# Side-chain changes in a nanobody against dTTP/UTP pyrophosphatase

The nanobody covered a surface of dTTP/UTP pyrophosphatase made up of a β-hairpin, a loop near the N terminus, and the C-terminal helix with its tail. All structures and effects on binding described here were computed, and none was measured.

Target sequence: MENVITDILNPGKFRIVLASQSPRRRELLSQLGLSFEVASKDVDESFPPHLHPADAARYIAERKAREFSGDWPDALVITADTIVTIDGQILGKPADAAAARGMLHRLSGRAHEVITAVAFSWQGQIHVFHETTEVRFRALATWEIEHYITNYRPFDKAGAYGIQEWIGMAAIETVTGSYTNVVGLPTARVYQELQRIAGVLLRA

Starting nanobody: QLQLVESGGGLVQAGGSLRLSCTASGSYFNAGWFRQGPGKEREFVAVIIGRSGKTYYVDSVKGRFTISRDNAKNTLYLQMNSLKSEDTAVYYCAAAQRFDEPRQYWGKGTRVTVSS

Co-folded model of the target and the binder:
Amino acid sequence: MENVITDILNPGKFRIVLASQSPRRRELLSQLGLSFEVASKDVDESFPPHLHPADAARYIAERKAREFSGDWPDALVITADTIVTIDGQILGKPADAAAARGMLHRLSGRAHEVITAVAFSWQGQIHVFHETTEVRFRALATWEIEHYITNYRPFDKAGAYGIQEWIGMAAIETVTGSYTNVVGLPTARVYQELQRIAGVLLRA
Amino acid sequence: QLQLVESGGGLVQAGGSLRLSCTASGSYFNAGWFRQGPGKEREFVAVIIGRSGKTYYVDSVKGRFTISRDNAKNTLYLQMNSLKSEDTAVYYCAAAQRFDEPRQYWGKGTRVTVSS
Repeated sequence: MENVITDILNPGKFRIVLASQSPRRRELLSQLGLSFEVASKDVDESFPPHLHPADAARYIAERKAREFSGDWPDALVITADTIVTIDGQILGKPADAAAARGMLHRLSGRAHEVITAVAFSWQGQIHVFHETTEVRFRALATWEIEHYITNYRPFDKAGAYGIQEWIGMAAIETVTGSYTNVVGLPTARVYQELQRIAGVLLRA
Repeated sequence: QLQLVESGGGLVQAGGSLRLSCTASGSYFNAGWFRQGPGKEREFVAVIIGRSGKTYYVDSVKGRFTISRDNAKNTLYLQMNSLKSEDTAVYYCAAAQRFDEPRQYWGKGTRVTVSS
């Protein structure tokens, strides 16, 4: 669908590729009104030990952008990586229900940070940025944790939860910062960065 | 600091042709031409973007003007054919060194006068 937002964000009509396996990122970017193609492949998500969480997210997003840009040399490639951190420690995706239970107990009654880094790759240049959102859970009862794991199966999510799911509706006390950043893409910041790119050499 | 120097302006009769040059002191990512006619605001004319060299033009010059570059010489060109009196303006070269940064560098301009 063509609309005014698509023309504003991409007046040069460049190909835009979202290089992500995340259905959530696809949906979020689509809701901005951007026209884009989707691509995915397995990319090594390891990072140098001892990186601060934000630097780790930026490193992974940038690595994805470099890997995908070779496949689409004429496109603006968008990649992202989302990290959940508490006490400076990164929480990954839980391997099983026991790991998910441990993560949710750890987040219960506390604030943590969700960091999403985004990389834009265009014709040999890469631009990386990130947003940080603080999320606070109220204390979670054991039965609530078991209910969520059993019925929502959050094994594909960093920190063992998706904010858009039941647990986000029932148990989040506060969110400070971008909500969509927690879902998987800091859409307001992405919008601003796309506008900046659209403005280069198109206005006096 | 990237420096841009335009040349090639002058007086030409309507229907004629003129070629402008812009020499850059270093490399750039995007570059283009703008112009400012008498009593008017500066307007976009043409741009050449990135390593791919994709070009864009304002509608009023499409088919008459061609932007090109010679990377070995760090030089940008504007070939202007079928010139009209409306094309009379000071022509400015502009460039940017990154796609994600709006900082632009500008030349001093070169005057083009199209007489009838």

Numbering is sequential along each chain and follows no antibody scheme. Each mutant was made from and compared with the template, the best design at that point.

## CDR3 beside the hairpin and helix

Asp100→Leu replaced a residue in CDR3, the binder's third binding loop, that hydrogen-bonded to target His127 and, through its backbone, to target Arg196. Predicted binding was judged far worse than the template's, and the change was dropped. The mutant could not be placed reliably on the target, so its contacts were unknown. Leucine's inability to form side-chain hydrogen bonds may have contributed.

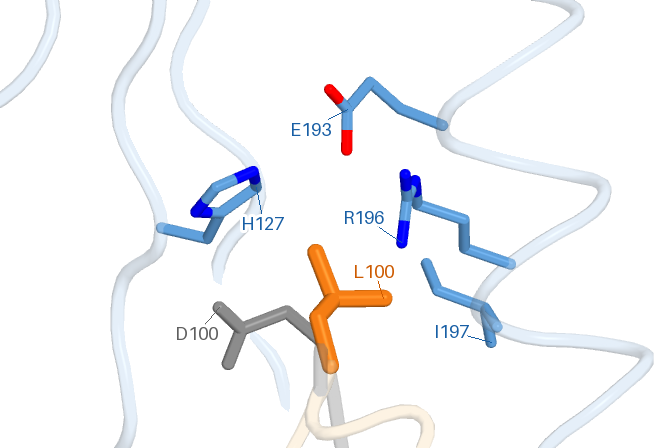
Asp100→Leu, with the old side chain gray, the new one orange, and target His127, Glu193, Arg196 and Ile197 blue. Throughout, dashed lines are the polar contacts of just the one model drawn; the description keeps to bonds found in a majority of the models.

Arg103→Tyr altered a CDR3 residue that had no lasting contact with the target. According to the prediction, it made the binder better at holding the target, and the mutant became the template. Tyr103 lay against target Leu201 and hydrogen-bonded to its backbone, suggesting that the site suited a ring with a polar tip. Binder Phe44 also reached target Leu202, although contacts with target Phe14 and Ile126 were lost.

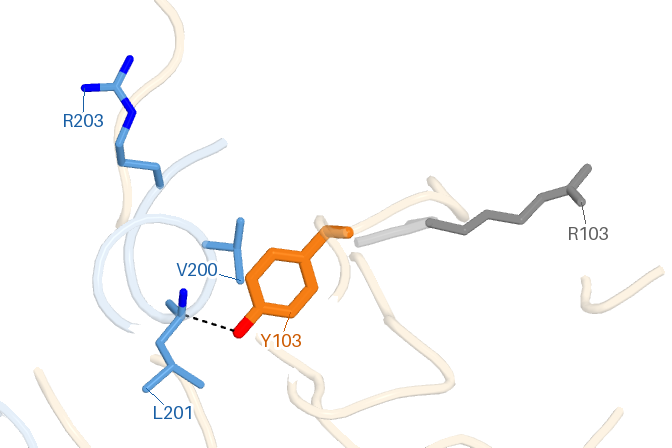
Arg103→Tyr near target Val200, Leu201 and Arg203, with the old binder laid onto the new pose.

## CDR2 and CDR3 across the target surface

Ile49→Leu and Lys54→Tyr were combined in CDR2, where Ile49 had touched target Trp122 and Leu201, and Lys54 had hydrogen-bonded to the backbone of target Gly12. With both changes, affinity was expected to rise, and both were carried forward. Leu49 kept the same partners, while Tyr54 retained the hydrogen bond and rested against target Gly12 and Phe14. Added aromatic contact was a plausible reason, but neither change was tested alone.

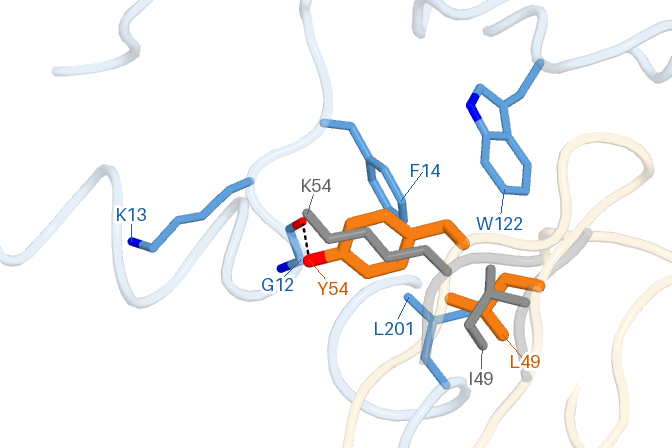
Ile49→Leu and Lys54→Tyr with target Gly12, Lys13, Phe14, Trp122 and Leu201.

Leu49→Phe was paired with Asp100→Trp. The leucine had contacted target Trp122 and Leu201, and the aspartate target His127, Arg196 and Ile197. The modelled complex was likely much looser than the template's. Phe49 added target Phe14, and Trp100 still bonded to His127 but lost Arg196 and Ile197. Binder Arg98 also lost its hydrogen bond to target Ile126. Extra bulk may have shifted CDR3, although either change could have been responsible.

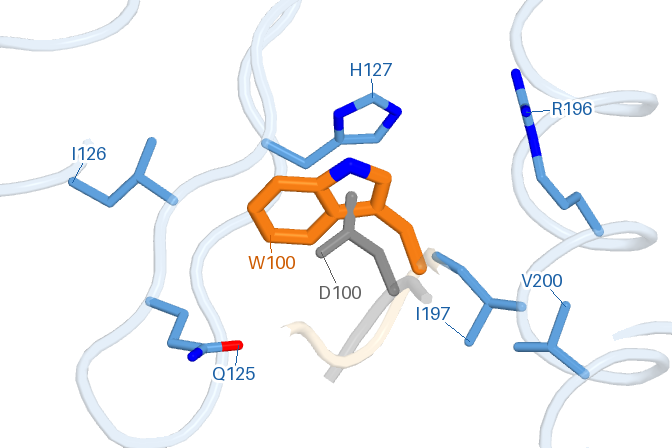
Asp100→Trp with target Gln125, Ile126, His127, Arg196, Ile197 and Val200.

Gly50→Asn and Tyr56→Trp replaced a CDR2 glycine that grazed target Trp122 and Gln123 and a nearby tyrosine that leaned on target Leu202. This mutant's computed binding was far weaker than the template's. Asn50 found no stable partner, whereas Trp56 kept Leu202 and added target Pro11 and Gly12. These contacts did not explain the decline; the loop may have needed glycine's backbone freedom.

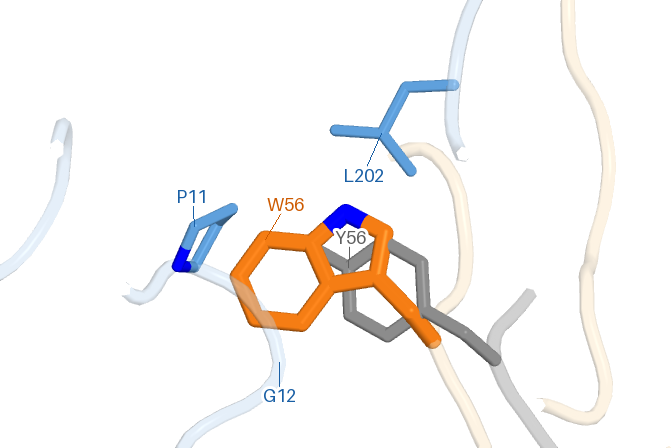
Tyr56→Trp with target Pro11, Gly12 and Leu202.

Leu49→Val and Tyr103→Leu shortened side chains that both met target Leu201, with Leu49 also touching target Trp122. In the prediction, the mutant engaged the target much less strongly than the template did. Val49 exchanged Trp122 for target Phe14, and Leu103 only brushed target Val200 and Leu201, without tyrosine's hydrogen bond. Lost reach at either position could have accounted for the result.

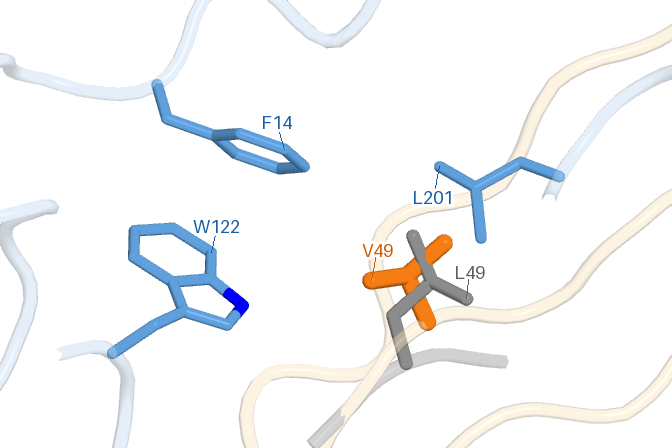
Leu49→Val with target Phe14, Trp122 and Leu201.

Arg51→Tyr in CDR2 came with Arg98→Thr in CDR3. The backbone of Arg51 had bonded to target Gln123, while Arg98 had lain along target Gln125 and bonded to the backbone of target Ile126. Against the template, predicted binding was judged far worse. Tyr51 preserved its backbone bond, but Thr98 scarcely reached Gln125 and lost Ile126. This pointed tentatively to position 98, although both changes removed positive charge.

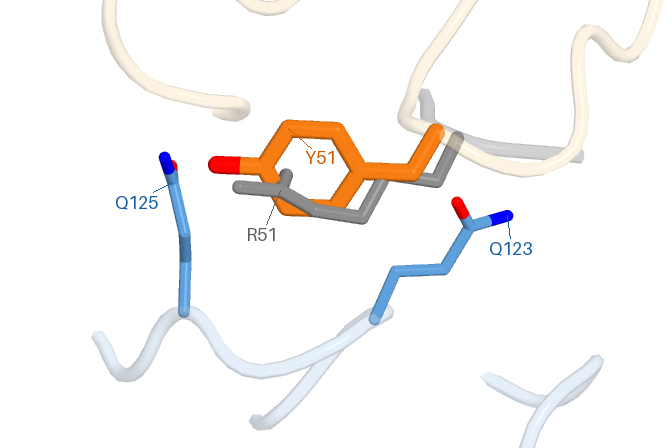
Arg51→Tyr with target Gln123 and Gln125.

Gly50→Gln changed only the glycine that had skimmed target Trp122 and Gln123. According to the prediction, it left the binder far worse at holding the target. Gln50 made no persistent contact, though binder Arg51 and Tyr56 gained contacts with target Gln123 and Pro11, respectively. As with asparagine, the contacts offered little explanation, and a side chain here may have strained the CDR2 turn.

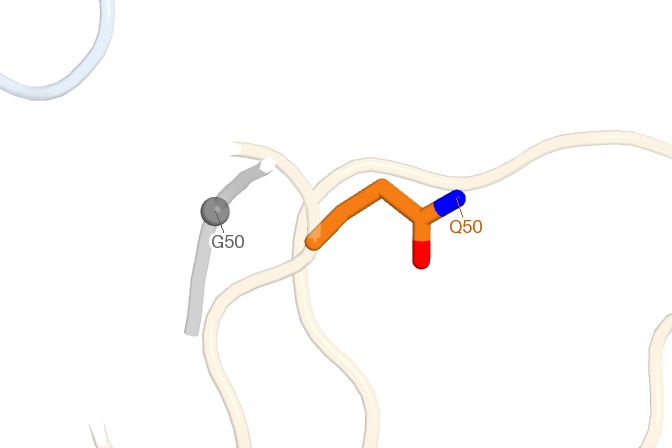
Gly50→Gln, with the old binder laid onto the new pose and no target residue close enough to draw.

## CDR3 along the helix end and hairpin edge

Tyr103→Asp removed the ring that rested on target Leu201 and bonded to its backbone. With this change, affinity was expected to fall steeply. Asp103 had no stable target contact, and binder Trp106 lost target Ala204. A short carboxylate probably could neither cover the leucine nor donate a hydrogen bond to the carbonyls at the helix end.

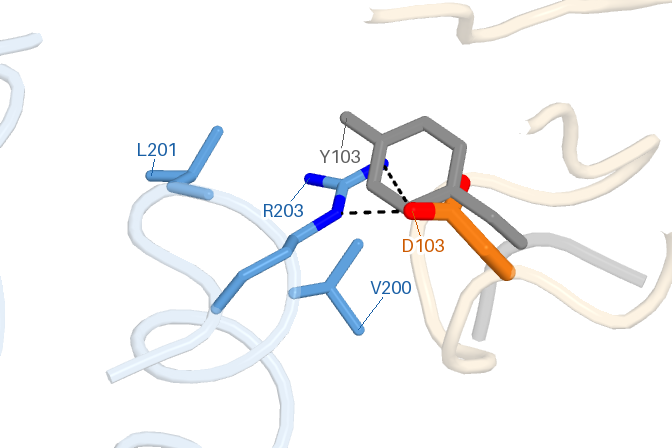
Tyr103→Asp with target Val200, Leu201 and Arg203.

Gln97→Thr altered a residue that hydrogen-bonded to target Gln125 through its own backbone. The modelled complex was likely about as tight as the template's, and Gln97 was retained. Thr97 made the same bond, presumably because a main-chain interaction could tolerate either neutral polar side chain.

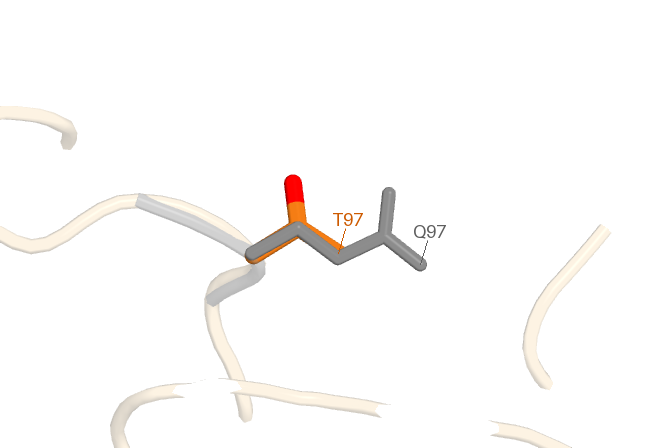
Gln97→Thr, with no target residue close enough to draw.

Arg98→Thr was next made alone, replacing the side chain that contacted target Gln125 and the Ile126 backbone. Its computed binding was far weaker than that of the template. Thr98 again only grazed Gln125, and binder Phe99 lost target Ile197. A salt bridge between binder Asp100 and target Arg196 appeared, as it had in the double mutant, but did not compensate. Arg98→Thr thus sufficed for a large loss, probably because threonine was too short to reach the strand.

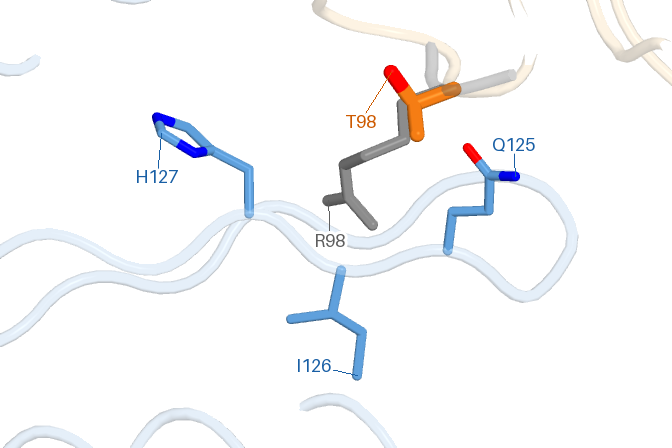
Arg98→Thr with target Gln125, Ile126 and His127.

## CDR1 between the hairpin and helix

Asn30→Arg lengthened a CDR1 residue that had only marginal contact with target Trp122 and Leu201. The mutant was predicted to engage the target more strongly, and it became the template. Arg30 lay against target Val200 and Leu201 and hydrogen-bonded to the Val200 backbone, its length probably bringing a donor within range of the helix end. Elsewhere, binder Arg51 and Ser52 gained backbone bonds to target Asp74, while Ser52 released target Gln123.

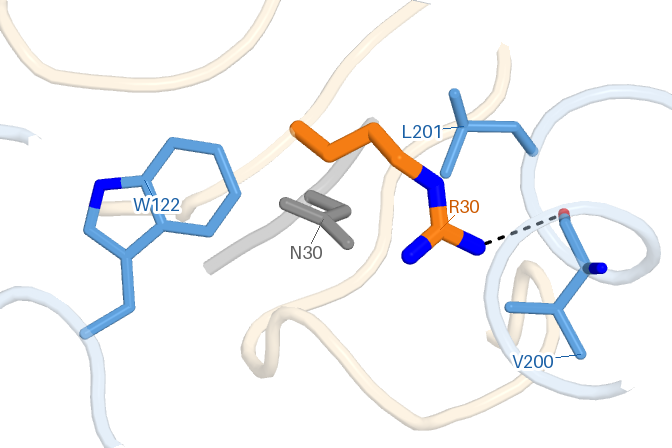
Asn30→Arg with target Trp122, Val200 and Leu201.

Arg30→Ile put a branched hydrocarbon in place of the arginine contacting target Val200 and Leu201. Predicted binding was judged far worse than the new template's. Ile30 kept only Leu201, and binder Arg51 lost target Asp74. Nonpolar contact alone apparently could not replace arginine's reach and hydrogen bond.

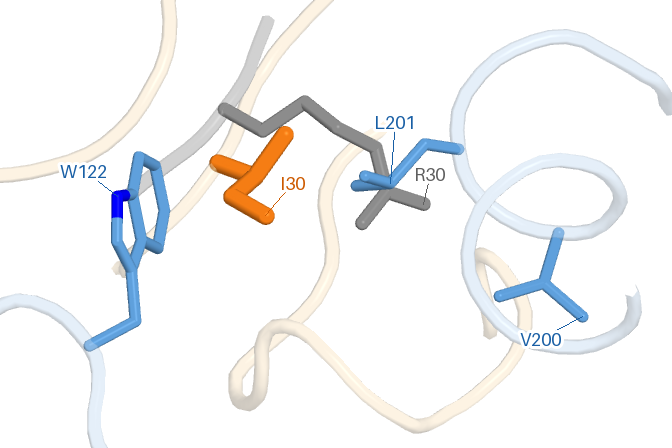
Arg30→Ile with target Trp122, Val200 and Leu201.

Arg30→Phe was combined with Arg51→Ser. Arg30 had met target Val200 and Leu201, and Arg51 target Asp74 and Gln123. According to the prediction, the pair made the binder much worse at holding the target. Phe30 touched only Leu201, Ser51 bonded only to Gln123, and binder Ser52 also lost Asp74. The resemblance to the isoleucine mutant suggested a shared cause at position 30, though the serine may have contributed.

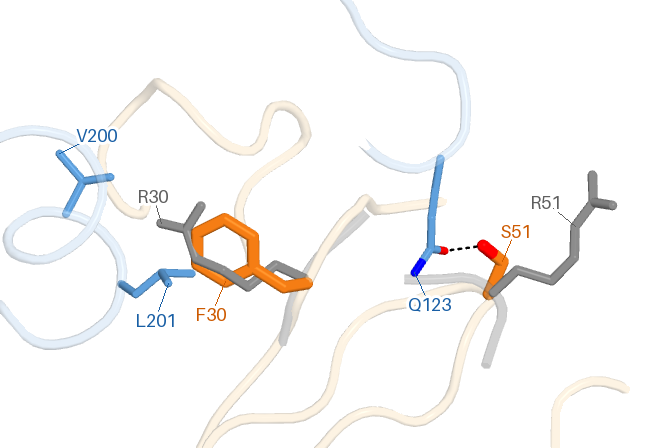
Arg30→Phe and Arg51→Ser near target Gln123, Val200 and Leu201, with the old binder laid onto the new pose.

## The helix end, tail and adjoining hairpin

Tyr103→Met placed a flexible chain where the ring had covered target Leu201 and bonded to its backbone. Affinity was expected to fall with this change. Met103 instead contacted target Ala204, adding a hydrogen bond between their backbones, while binder Phe34 and Pro102 lost target Leu202 and Val200, respectively. Contact with the tail seemed an incomplete substitute for contact with the helix.

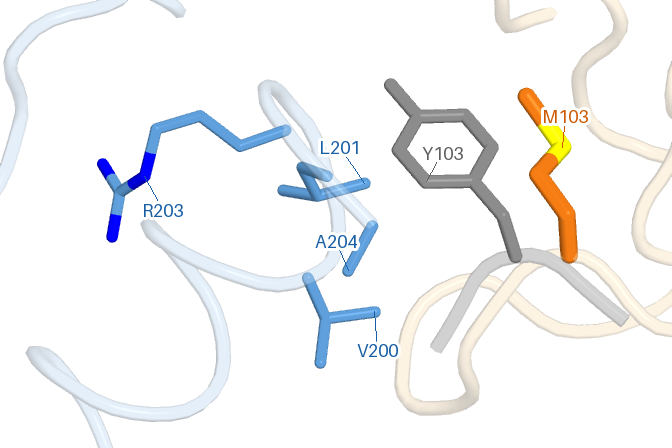
Tyr103→Met with target Val200, Leu201, Arg203 and Ala204.

Pro102→Val replaced a CDR3 proline that sat against target Val200. The modelled complex was likely looser than the template's. Val102 still touched Val200, and the only contact lost was between binder Tyr54 and target Lys13. Local contacts did not explain the result; proline may have helped by restricting the loop's shape.

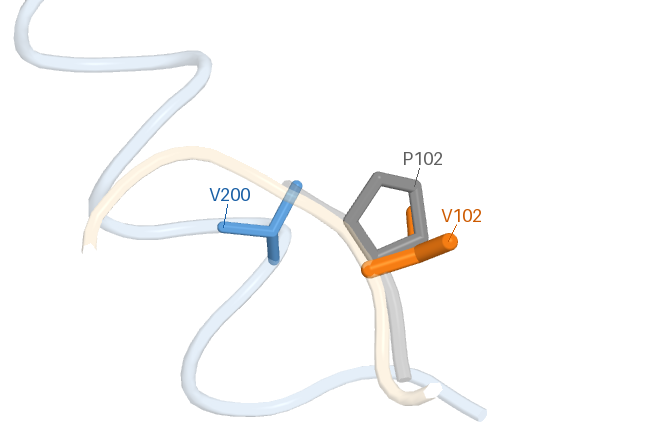
Pro102→Val with target Val200.

Val47→Arg changed a framework residue without a regular target partner, and Gln97→Asp one whose backbone bonded to target Gln125. Computed binding for this mutant was far weaker than for the template. Arg47 reached target Leu201 and Asp97 kept the backbone bond, but binder Arg30 and Phe99 lost their packing against target Val200 and Ile197, respectively. Either new charge might have disturbed this largely nonpolar patch.

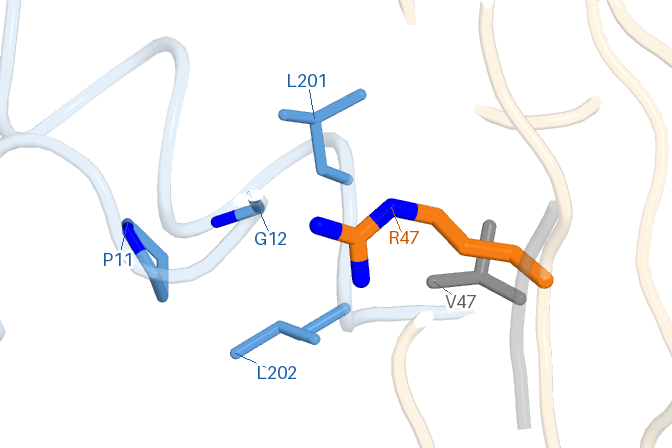
Val47→Arg with target Pro11, Gly12, Leu201 and Leu202.

Phe29→Asp in CDR1 accompanied Asp100→Asn. Phe29 had rested on target Trp122 and Gln123, and Asp100 had contacted target His127, Arg196 and Ile197. In the prediction, the mutant engaged the target far less strongly than the template did. Asp29 bonded to target Gln125 instead, Asn100 retained only His127, and CDR2 lost backbone bonds to target Asp74. Uncovering Trp122 and releasing Arg196 were both plausible causes and could not be separated.

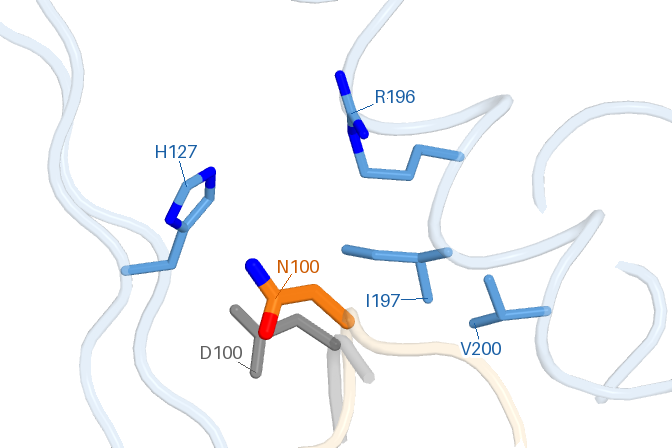
Asp100→Asn with target His127, Arg196, Ile197 and Val200.

## The whole interface

The best design carried Asn30→Arg, Ile49→Leu, Lys54→Tyr and Arg103→Tyr. Its predicted binding was far better than the starting nanobody's, and its interface was modelled with confidence.

Final nanobody: QLQLVESGGGLVQAGGSLRLSCTASGSYFRAGWFRQGPGKEREFVAVILGRSGYTYYVDSVKGRFTISRDNAKNTLYLQMNSLKSEDTAVYYCAAAQRFDEPYQYWGKGTRVTVSS

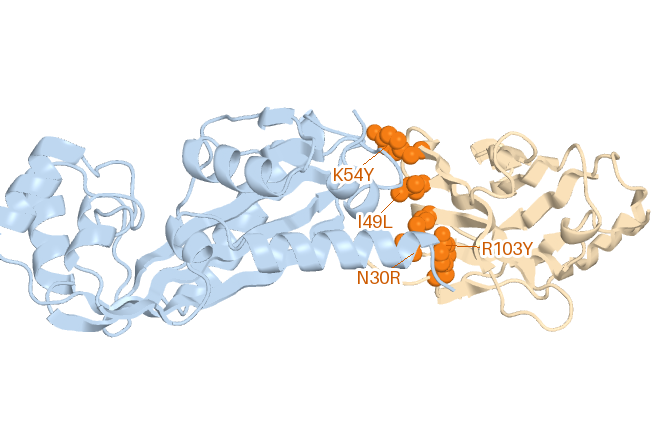
The final complex, with the target pale blue, the binder pale orange, and side chains that differ from the start as orange spheres.

The predictions favored a nonpolar center ringed by hydrogen bonds to the target's backbone. Binder Phe99, which was never varied, sat among target Leu76, Phe120, Trp122 and Ile197, while binder Phe29, Leu49 and Tyr54 together covered target Trp122 and Phe14. Around this center, the preferred side chains combined reach with a hydrogen-bond donor: arginine at binder position 30 for target Val200, arginine at 98 for target Ile126, and tyrosine at 103 for target Leu201.

The predictions also favored keeping binder Asp100 beside target His127 and Arg196, and keeping binder Gly50 and Pro102, probably for loop shape. Position 97 accepted glutamine or threonine. Changes to avoid were shorter or nonpolar replacements for the donors at 30, 98 and 103, and hydrophobic side chains at 100. A new contact, even a salt bridge, did not by itself ensure better predicted binding.